The target is a histidine kinase from Bacteroidota, possibly a single domain of it: MSLRGPIISIEDDEDDQYLIGQVIQQLNLPNSLRFFSNGQTALHYLRTTAEQPFLILCDINMPIMNGLELRREINESEYLRTKSIPFVYLTTAANSQLIKEAYDSMVQGFYKKAIDYSGLNQQLKLIVEYWQSCLHPNSQL

The starting antibody Fv, with its heavy chain (HC) and light chain (LC) each numbered sequentially, is: VH: QVQLVQSGAEVKKPGASVKVSCKAFGYTFTEYSMHWVRQAPGQGLEWVGWIDPNIGYTNYAQKFQGRVTMTRDTSISTAYMELSRLRSDDTAVYYCARSSDSGYGLGIWGQGTMVTVSS VL: DIQMTQSPSSVSASVGDRVTIACRASESISIFLNWYQQRPGKAPQLLIYAANNLESGVPSRFSGSGSGTDFTLTINSLQPEDFATYYCQQDYGNPLTFGGGTKLEIK

In silico complex, binder last:
């Protein structure tokens, strides 16, 4: 089921990966969680998987391929455009120009990552519940 | 247990078409990409293309573009590869292969289907 | 297309030997290099993915290394069942391409 597809978390910081994993586990979701530490390995997975990811949570500042470069590669791929996977930035860096550039790239959200567990829990709960209640691109009507 | 079971060997004349089937068992068919790889007798491996069985999207190696069609029937968890306008150098074992759980490489392979093209 | 060149094309070795097989890509493929073993009359089997990760169930005597353009497969303490042909394969770009193979014969 597409609404049960994996949540993709692209985040190079091991402590943030751990926190995101703990929060997702506490939300008791049916979705599996896949971690990638840079955009290049995430892009490779996205191009080669037949899974229907539920959501991409992507940091901006990452080694090898950053979150902006990843978004550009997704936009340039006919296959990935066809899959229409919801993509949101979850990042510590935010300014008005960066937010504008992100939304010009047609991302589905831009969130400043909370600094503690409680804030991240509320933030991820909000993001996940939004997409659970949407008519998701992979929903069967 | 996860496995891929392919249709039996085929003997064809030049100019004909062949359609090879690959039935999947033991996993959710639509969650993994399905690839087709061929091997001429005594030769190496050559990638033909792949299909996303969930949405039906296909991508073919350029040398097969226009002659190959990959399809699937999700109701019976079966992938198909059809190769048209056969010629003698299409003689090969044709494998279906599923993407790995890791997302890297081809982790599950069918037993292979020998297609022989002879005049 | 990204060309994959394997060397040697064949090697003969004794049980217990260490064997190294090289694979070179015509352009950088980062870490996106996989290794397969094919026994006579059988389908290929994935050994190593993403340059250096052992597939589940593969003996620890197999190892992979490299990134960019130059990769190696190493078999420590060769066993009789390792008689096979070995292929490298890149999945960095389309089309996916395989090396020409290295046939390993046990003396």
């Amino acid at each position: 089921m597409s609404l049960r597809g994996p949540i993709i978390s692209i985040e190079d910081d091991e402590d943030d990966q751990y926190l995101i994993g703990q929060v997702i586990q506490q939300l008791n979701l049916p979705n599996s969680l896949r971690f990638f530490s840079n955009g290049q390995t995430a892009l490779h997975y996205l191009r080669t998987t037949a899974e229907q990811p539920f959501l991409i949570l992507c940091d901006i500042n990452m080694p090898i391929m950053n979150g902006l470069e990843l978004r550009r590669e997704i936009n340039e791929s006919e296959y990935l455009r066809t899959k229409s996977i919801p993509f949101v930035y979850l990042t510590t860096a935010a300014n008005s120009q960066l937010i504008k550039e992100a939304y010009d790239s047609m991302v589905q959200g831009f969130y400043k990552k909370a600094i503690d567990y409680s804030g991240l829990n509320q933030q991820l709960k909000l993001i996940v519940e939004y997409w659970q209640s949407c008519l998701h691109p992979n929903s069967q009507l | 247990q996860v496995q891929l079971v392919q249709s039996g060997a085929e003997v064809k004349k030049p100019g004909a078409s062949v359609k090879v089937s690959c039935k999947a068992f033991g996993y959710t068919f639509t969650e993994y990409s399905m690839h087709w790889v061929r091997q001429a007798p005594g030769q190496g491996l050559e990638w033909v293309g792949w299909i996303d069985p969930n949405i039906g999207y296909t991508n073919y190696a350029q040398k097969f573009q226009g002659r190959v069609t990959m399809t699937r029937d999700t109701s019976i968890s079966t992938a198909y590869m059809e190769l048209s306008r056969l010629r003698s150098d299409d003689t090969a074992v044709y494998y279906c292969a599923r993407s790995s759980d890791s997302g890297y490489g081809l982790g599950i392979w069918g037993q292979g289907t020998m297609v022989t093209v002879s005049s | 297309d990204i060309q994959m060149t394997q060397s040697p094309s064949s090697v003969s070795a004794s049980v217990g030997d260490r064997v190294t097989i090289a694979c070179r890509a015509s352009e950088s493929i980062s870490i996106f290099l996989n290794w397969y073993q094919q026994r006579p009359g059988k389908a290929p089997q994935l050994l190593i993915y993403a340059a250096n990760n052992l597939e589940s169930g593969v003996p620890s005597r197999f190892s992979g290394s490299g990134s960019g353009t130059d990769f190696t497969l190493t078999i420590n303490s060769l066993q009789p069942e390792d008689f096979a042909t070995y292929y490298c394969q890149q999945d960095y770009g389309n089309p996916l391409t395989f090396g020409g193979g290295t046939k390993l014969e046990i003396k």

All structures and binding effects described here are computed predictions, not experimental measurements.

The first round changes HC tyrosine 57 to threonine. This CDR-H2 tyrosine lies against the target's helical Glu78 and Tyr79 and hydrogen-bonds to Glu78. The substitution is predicted to impair binding severely, so the starting sequence remains the working design. No reliable bound arrangement emerges, probably because threonine lacks both the ring's surface and the reach to place its hydroxyl at Glu78.

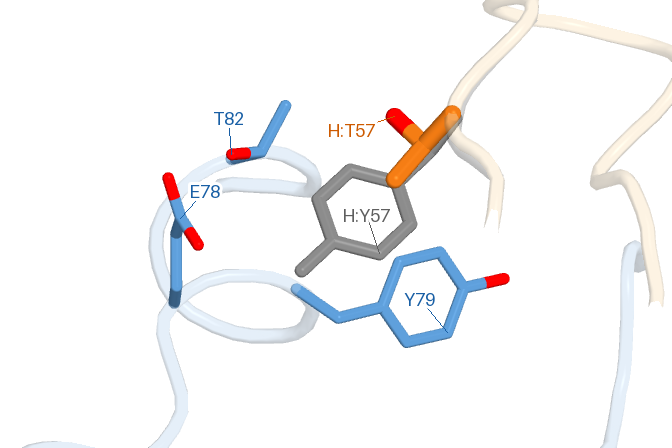
HC tyrosine 57 to threonine, overlaid on the earlier pose, with the old side chain gray, the new one orange, and target Glu78, Tyr79 and Thr82 blue. These views use one predicted model apiece and draw its polar contacts as dashes; the text follows the consensus of the predictions, so the two can differ.

Round two converts LC isoleucine 31 to leucine, at a CDR-L1 position that only grazes target Thr41. Predicted binding is impaired, and isoleucine stays. The variant cannot be placed with confidence. So marginal a contact does not explain this, although isoleucine might help position its interface neighbours, LC Ser30 and Phe32.

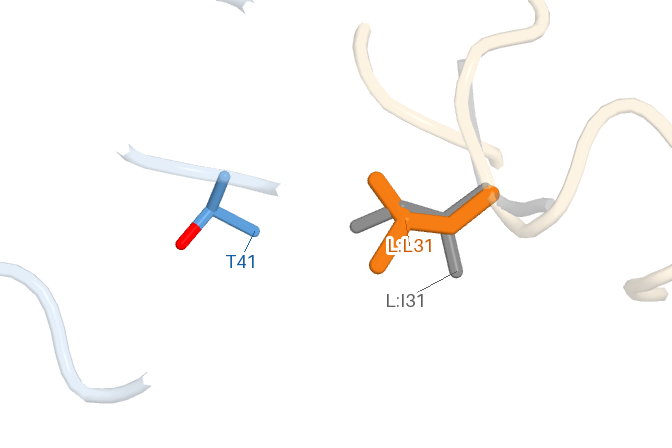
LC isoleucine 31 to leucine, beside target Thr41.

Round three takes HC tyrosine 57 to arginine, again replacing the ring that rests on target Glu78 and Tyr79. This is predicted to impair binding greatly and is set aside. The modelled complex is uncertain; arginine could in principle pair with the glutamate, but charge seems a poor replacement for aromatic packing.

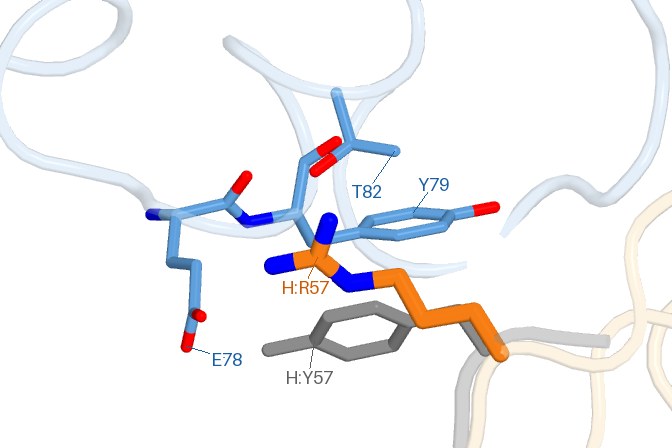
HC tyrosine 57 to arginine, overlaid on the earlier pose with target Glu78, Tyr79 and Thr82.

Round four combines HC serine 33 to leucine with LC asparagine 94 to tyrosine. The CDR-H1 serine hydrogen-bonds to the backbone of target Thr48, while the CDR-L3 asparagine has no consistent partner. The pair is predicted to improve binding, and both substitutions enter the working design. HC Leu33 covers target Thr48, Thr49 and Ala50, where a helix gives way to a loop, and LC Tyr94 brushes target Arg47. Broader nonpolar packing plausibly outweighs the lost hydrogen bond, though neither substitution can be credited alone.

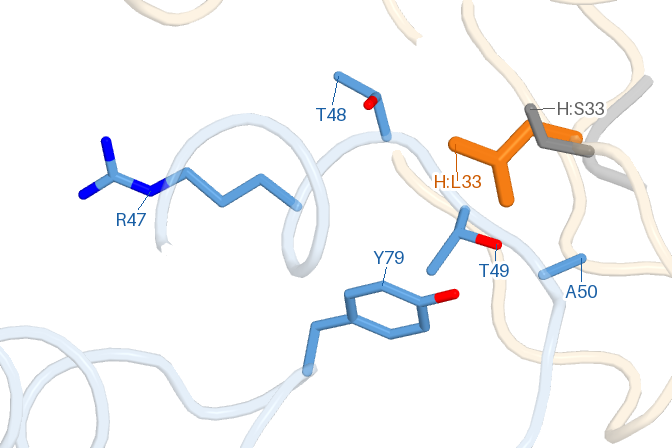
HC serine 33 to leucine, with target Arg47, Thr48, Thr49, Ala50 and Tyr79.

In round five, HC tyrosine 57 to alanine accompanies HC glycine 103 to glutamate. The tyrosine engages target Glu78 and Tyr79, and the backbone of the CDR-H3 glycine hydrogen-bonds to target Thr48. Together they are predicted to impair binding, and neither is kept. HC Ala57 still touches Tyr79 but loses Glu78. HC Glu103 retains the backbone bond, meets target Tyr45 and Thr49 and hydrogen-bonds to the latter, yet sits near the negatively charged target Glu51. The missing ring, charge repulsion or both may outweigh the added contacts.

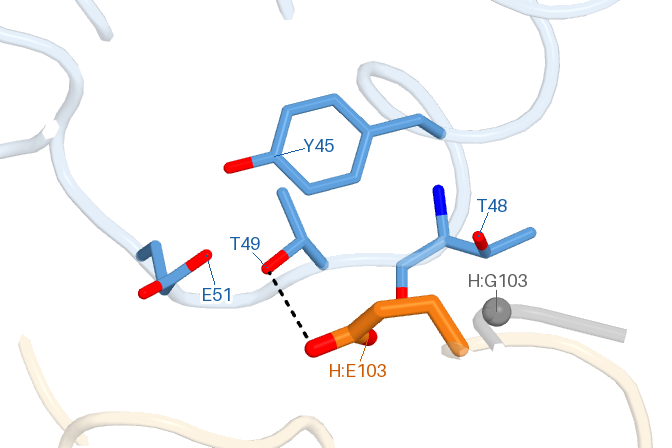
HC glycine 103 to glutamate, with target Tyr45, Thr48, Thr49 and Glu51.

Round six alters CDR-H2 through HC aspartate 52 to valine and HC isoleucine 55 to glutamate. Both original residues lie against target Tyr79; the aspartate also hydrogen-bonds to it and touches target Ala50. A large impairment of binding is predicted, leaving the working design unchanged. There is no dependable pose to inspect, but removing a hydrogen-bond acceptor and putting charge in place of a nonpolar contact could each disfavor Tyr79's surroundings.

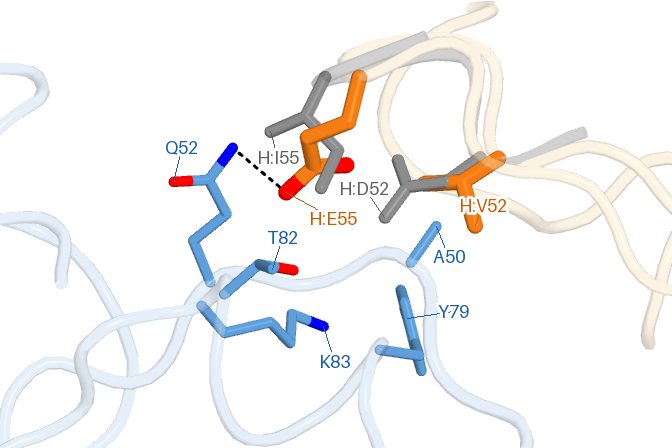
HC aspartate 52 to valine and isoleucine 55 to glutamate, with target Ala50, Gln52, Tyr79, Thr82 and Lys83.

Round seven pairs HC leucine 33 to isoleucine with HC tyrosine 57 to alanine, affecting the contacts with target Thr48 to Ala50 and with target Glu78 and Tyr79, respectively. The combination is predicted to impair binding sharply and is dropped. HC Ile33 touches the same residues as leucine, whereas HC Ala57 again loses Glu78. That loss is the more visible explanation, although a cost from isoleucine's different branching cannot be excluded.

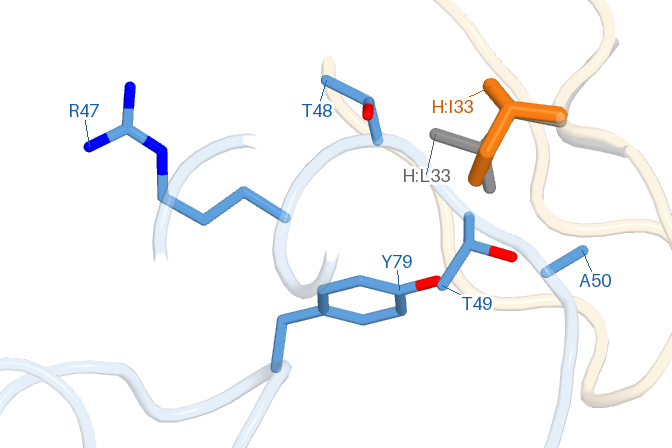
HC leucine 33 to isoleucine, with target Arg47, Thr48, Thr49, Ala50 and Tyr79.

Round eight changes HC glutamate 31 to proline in CDR-H1, where the main chain hydrogen-bonds to that of target Glu51. Binding is predicted to improve, and proline joins the working design. HC Pro31 preserves that bond, adds another to the backbone of target Ala50 and nestles against Glu51. Its ring may hold the loop in a suitable shape, and removing a negative charge near Glu51 may also help.

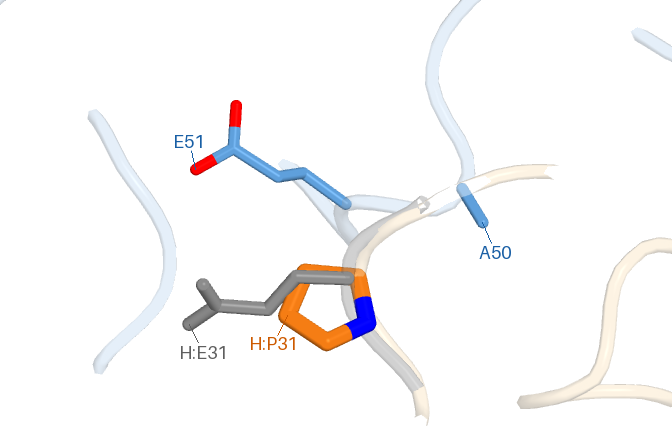
HC glutamate 31 to proline, beside target Ala50 and Glu51.

Round nine takes LC aspartate 91 to proline. This CDR-L3 aspartate rests against the target's helical His44 and hydrogen-bonds to it through both side chain and backbone. The substitution is predicted to impair binding heavily and is not retained. No trustworthy complex results, perhaps because proline removes the polar side chain while constraining a backbone that itself serves in recognition.

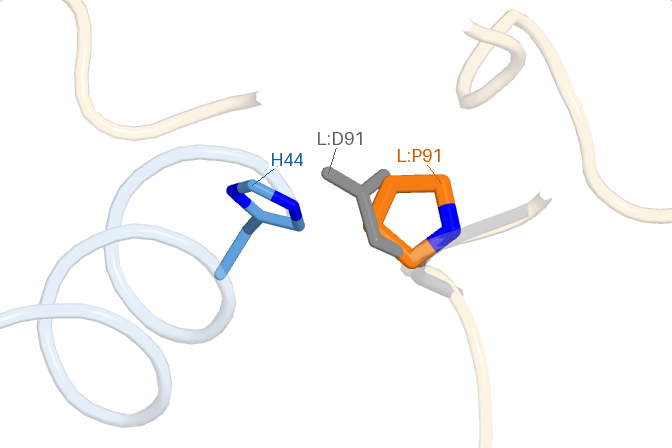
LC aspartate 91 to proline, overlaid on the earlier pose with target His44.

Round ten couples HC aspartate 52 to proline with HC proline 53 to leucine. The aspartate contacts target Ala50 and Tyr79, while the original proline only skims Ala50. Predicted binding is strongly impaired, so both are discarded. HC Pro52 touches Tyr79 without the hydrogen bond, and HC Leu53 finds no stable contact. Hydrogen bonds from HC Pro31 to target Glu51 and HC Tyr57 to target Glu78 also disappear, suggesting a distortion that spreads beyond the substituted residues.

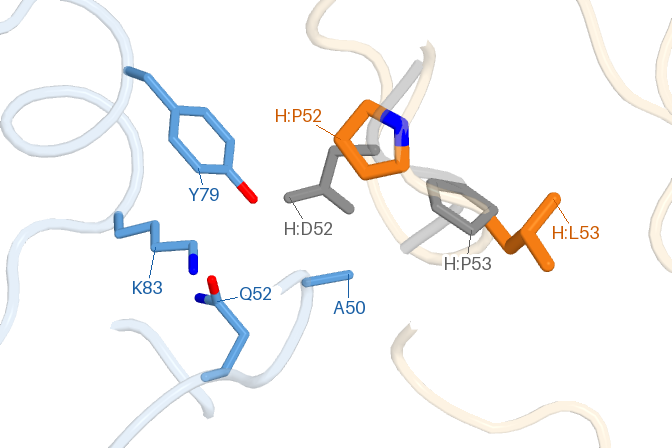
HC aspartate 52 to proline and proline 53 to leucine, with target Ala50, Gln52, Tyr79 and Lys83.

Round eleven changes only HC proline 53 to valine, at that same light contact with target Ala50. This is predicted to impair binding, and the working design keeps proline. Valine makes no lasting contact with the target. With so little surface at stake, proline's contribution is more likely to lie in shaping CDR-H2.

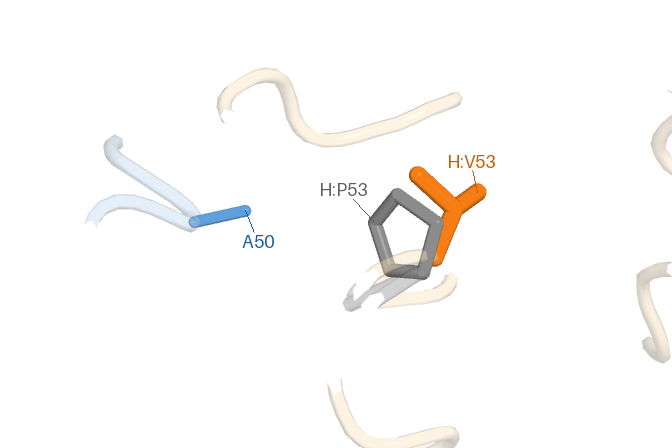
HC proline 53 to valine, beside target Ala50.

Round twelve brings together HC leucine 33 to threonine and HC tyrosine 57 to arginine. The leucine spans target Thr48 to Ala50, and the tyrosine covers target Glu78 and Tyr79. The prediction is for severely impaired binding, and neither is adopted. The variant's placement is unresolved. Arginine was already costly alone, so any further penalty from the smaller, more polar threonine is unknown.

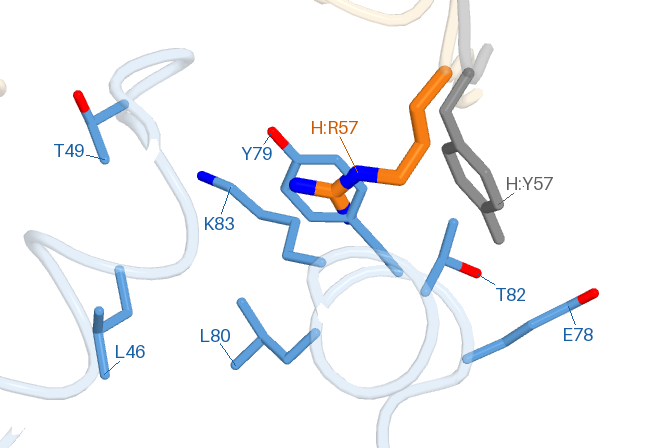
HC tyrosine 57 to arginine, overlaid on the earlier pose with target Leu46, Thr49, Glu78, Tyr79, Leu80, Thr82 and Lys83.

Round thirteen converts LC glycine 93 to lysine, at a CDR-L3 position with no persistent target contact. The substitution is predicted to improve binding and is carried into the working design. Lysine has no steady partner either, but LC Phe32 regains the packing against target Thr41 seen at the start. Direct contacts do not explain the gain; replacing a flexible glycine may steady the neighbouring loops.

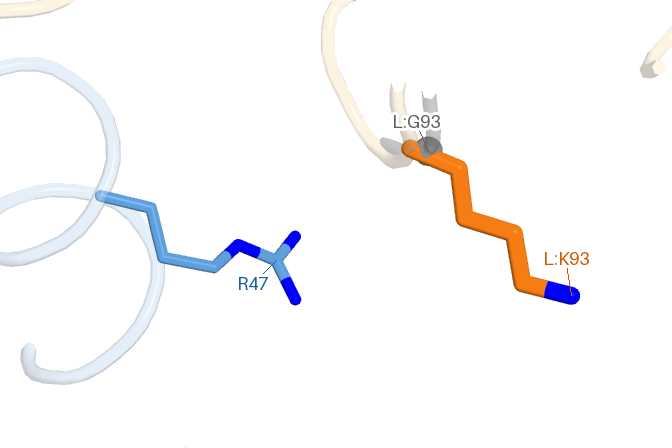
LC glycine 93 to lysine, shown with target Arg47.

Round fourteen joins LC aspartate 91 to serine with LC tyrosine 92 to tryptophan. The aspartate engages target His44, while the tyrosine by now only brushes target Gln40 and Arg47. Binding is predicted to be essentially unchanged, and the working design stands. LC Ser91 preserves the hydrogen bonding to His44 but not the packing; LC Trp92 leans on Gln40 and bonds through its backbone to Arg47. The gains and losses may cancel.

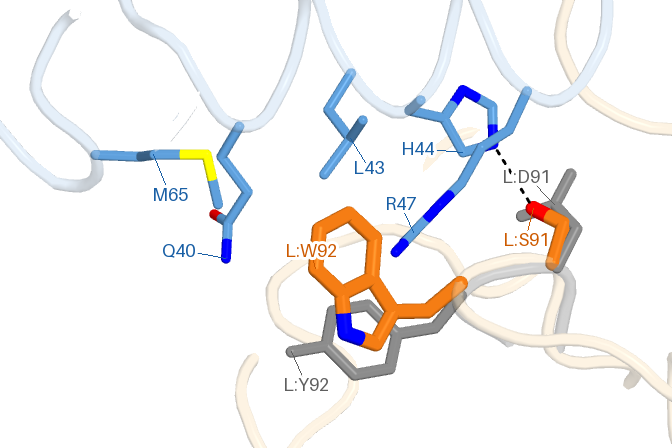
LC aspartate 91 to serine and tyrosine 92 to tryptophan, with target Gln40, Leu43, His44, Arg47 and Met65.

Round fifteen changes HC tyrosine 104 to lysine, replacing a CDR-H3 ring that lies against target His44. It is predicted to impair binding greatly, and tyrosine is retained. No convincing bound pose is found, presumably because a flexible, charged chain cannot supply the flat surface that suits the histidine.

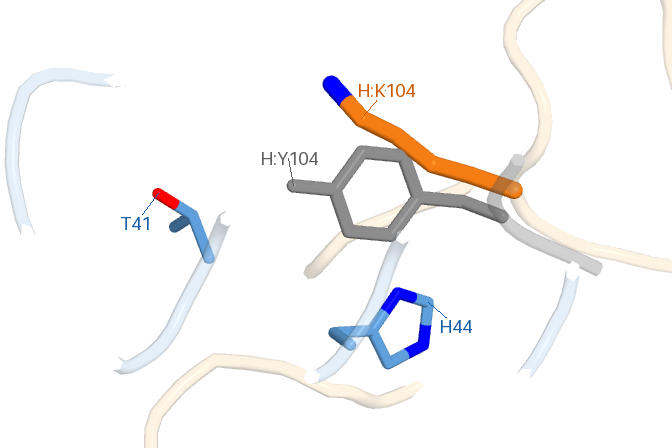
HC tyrosine 104 to lysine, overlaid on the earlier pose with target Thr41 and His44.

The best design overall carries HC Pro31 and Leu33 with LC Lys93 and Tyr94. It is predicted to bind far better than the start, through a confidently modelled interface in which LC Tyr94 hydrogen-bonds to the backbone of target Arg47. Its sequence is: VH: QVQLVQSGAEVKKPGASVKVSCKAFGYTFTPYLMHWVRQAPGQGLEWVGWIDPNIGYTNYAQKFQGRVTMTRDTSISTAYMELSRLRSDDTAVYYCARSSDSGYGLGIWGQGTMVTVSS VL: DIQMTQSPSSVSASVGDRVTIACRASESISIFLNWYQQRPGKAPQLLIYAANNLESGVPSRFSGSGSGTDFTLTINSLQPEDFATYYCQQDYKYPLTFGGGTKLEIK

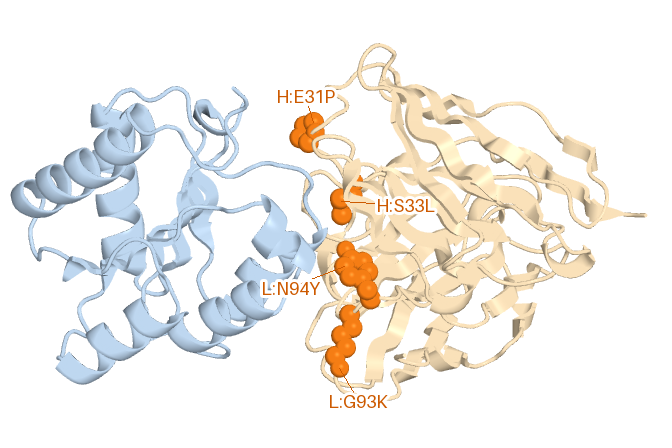
The whole final complex, with the target pale blue, the binder pale orange and side chains that differ from the start as orange spheres.

The predictions favor a binder that holds three patches of this target. At Glu78 and Tyr79, they favor tyrosine at HC 57, supported by HC Trp50, a hydrogen-bonding Asp52 and the adjacent Pro53. Along target Thr48 to Glu51, they favor a rigid proline at HC 31 and backbone bonding from HC Gly103, with nonpolar leucine at HC 33, whose benefit is seen only alongside LC Tyr94. Around target His44, they favor the aromatic HC Tyr104 and LC Phe32 and a small hydrogen-bonding residue at LC 91, either aspartate or, with LC Trp92, serine. Nearby, lysine is preferred to glycine at LC 93, and isoleucine to leucine at LC 31. They disfavor trading HC Tyr57 or Tyr104 for the small or charged residues tried, placing proline at LC 91 and, less certainly, bringing negative charge close to target Glu51.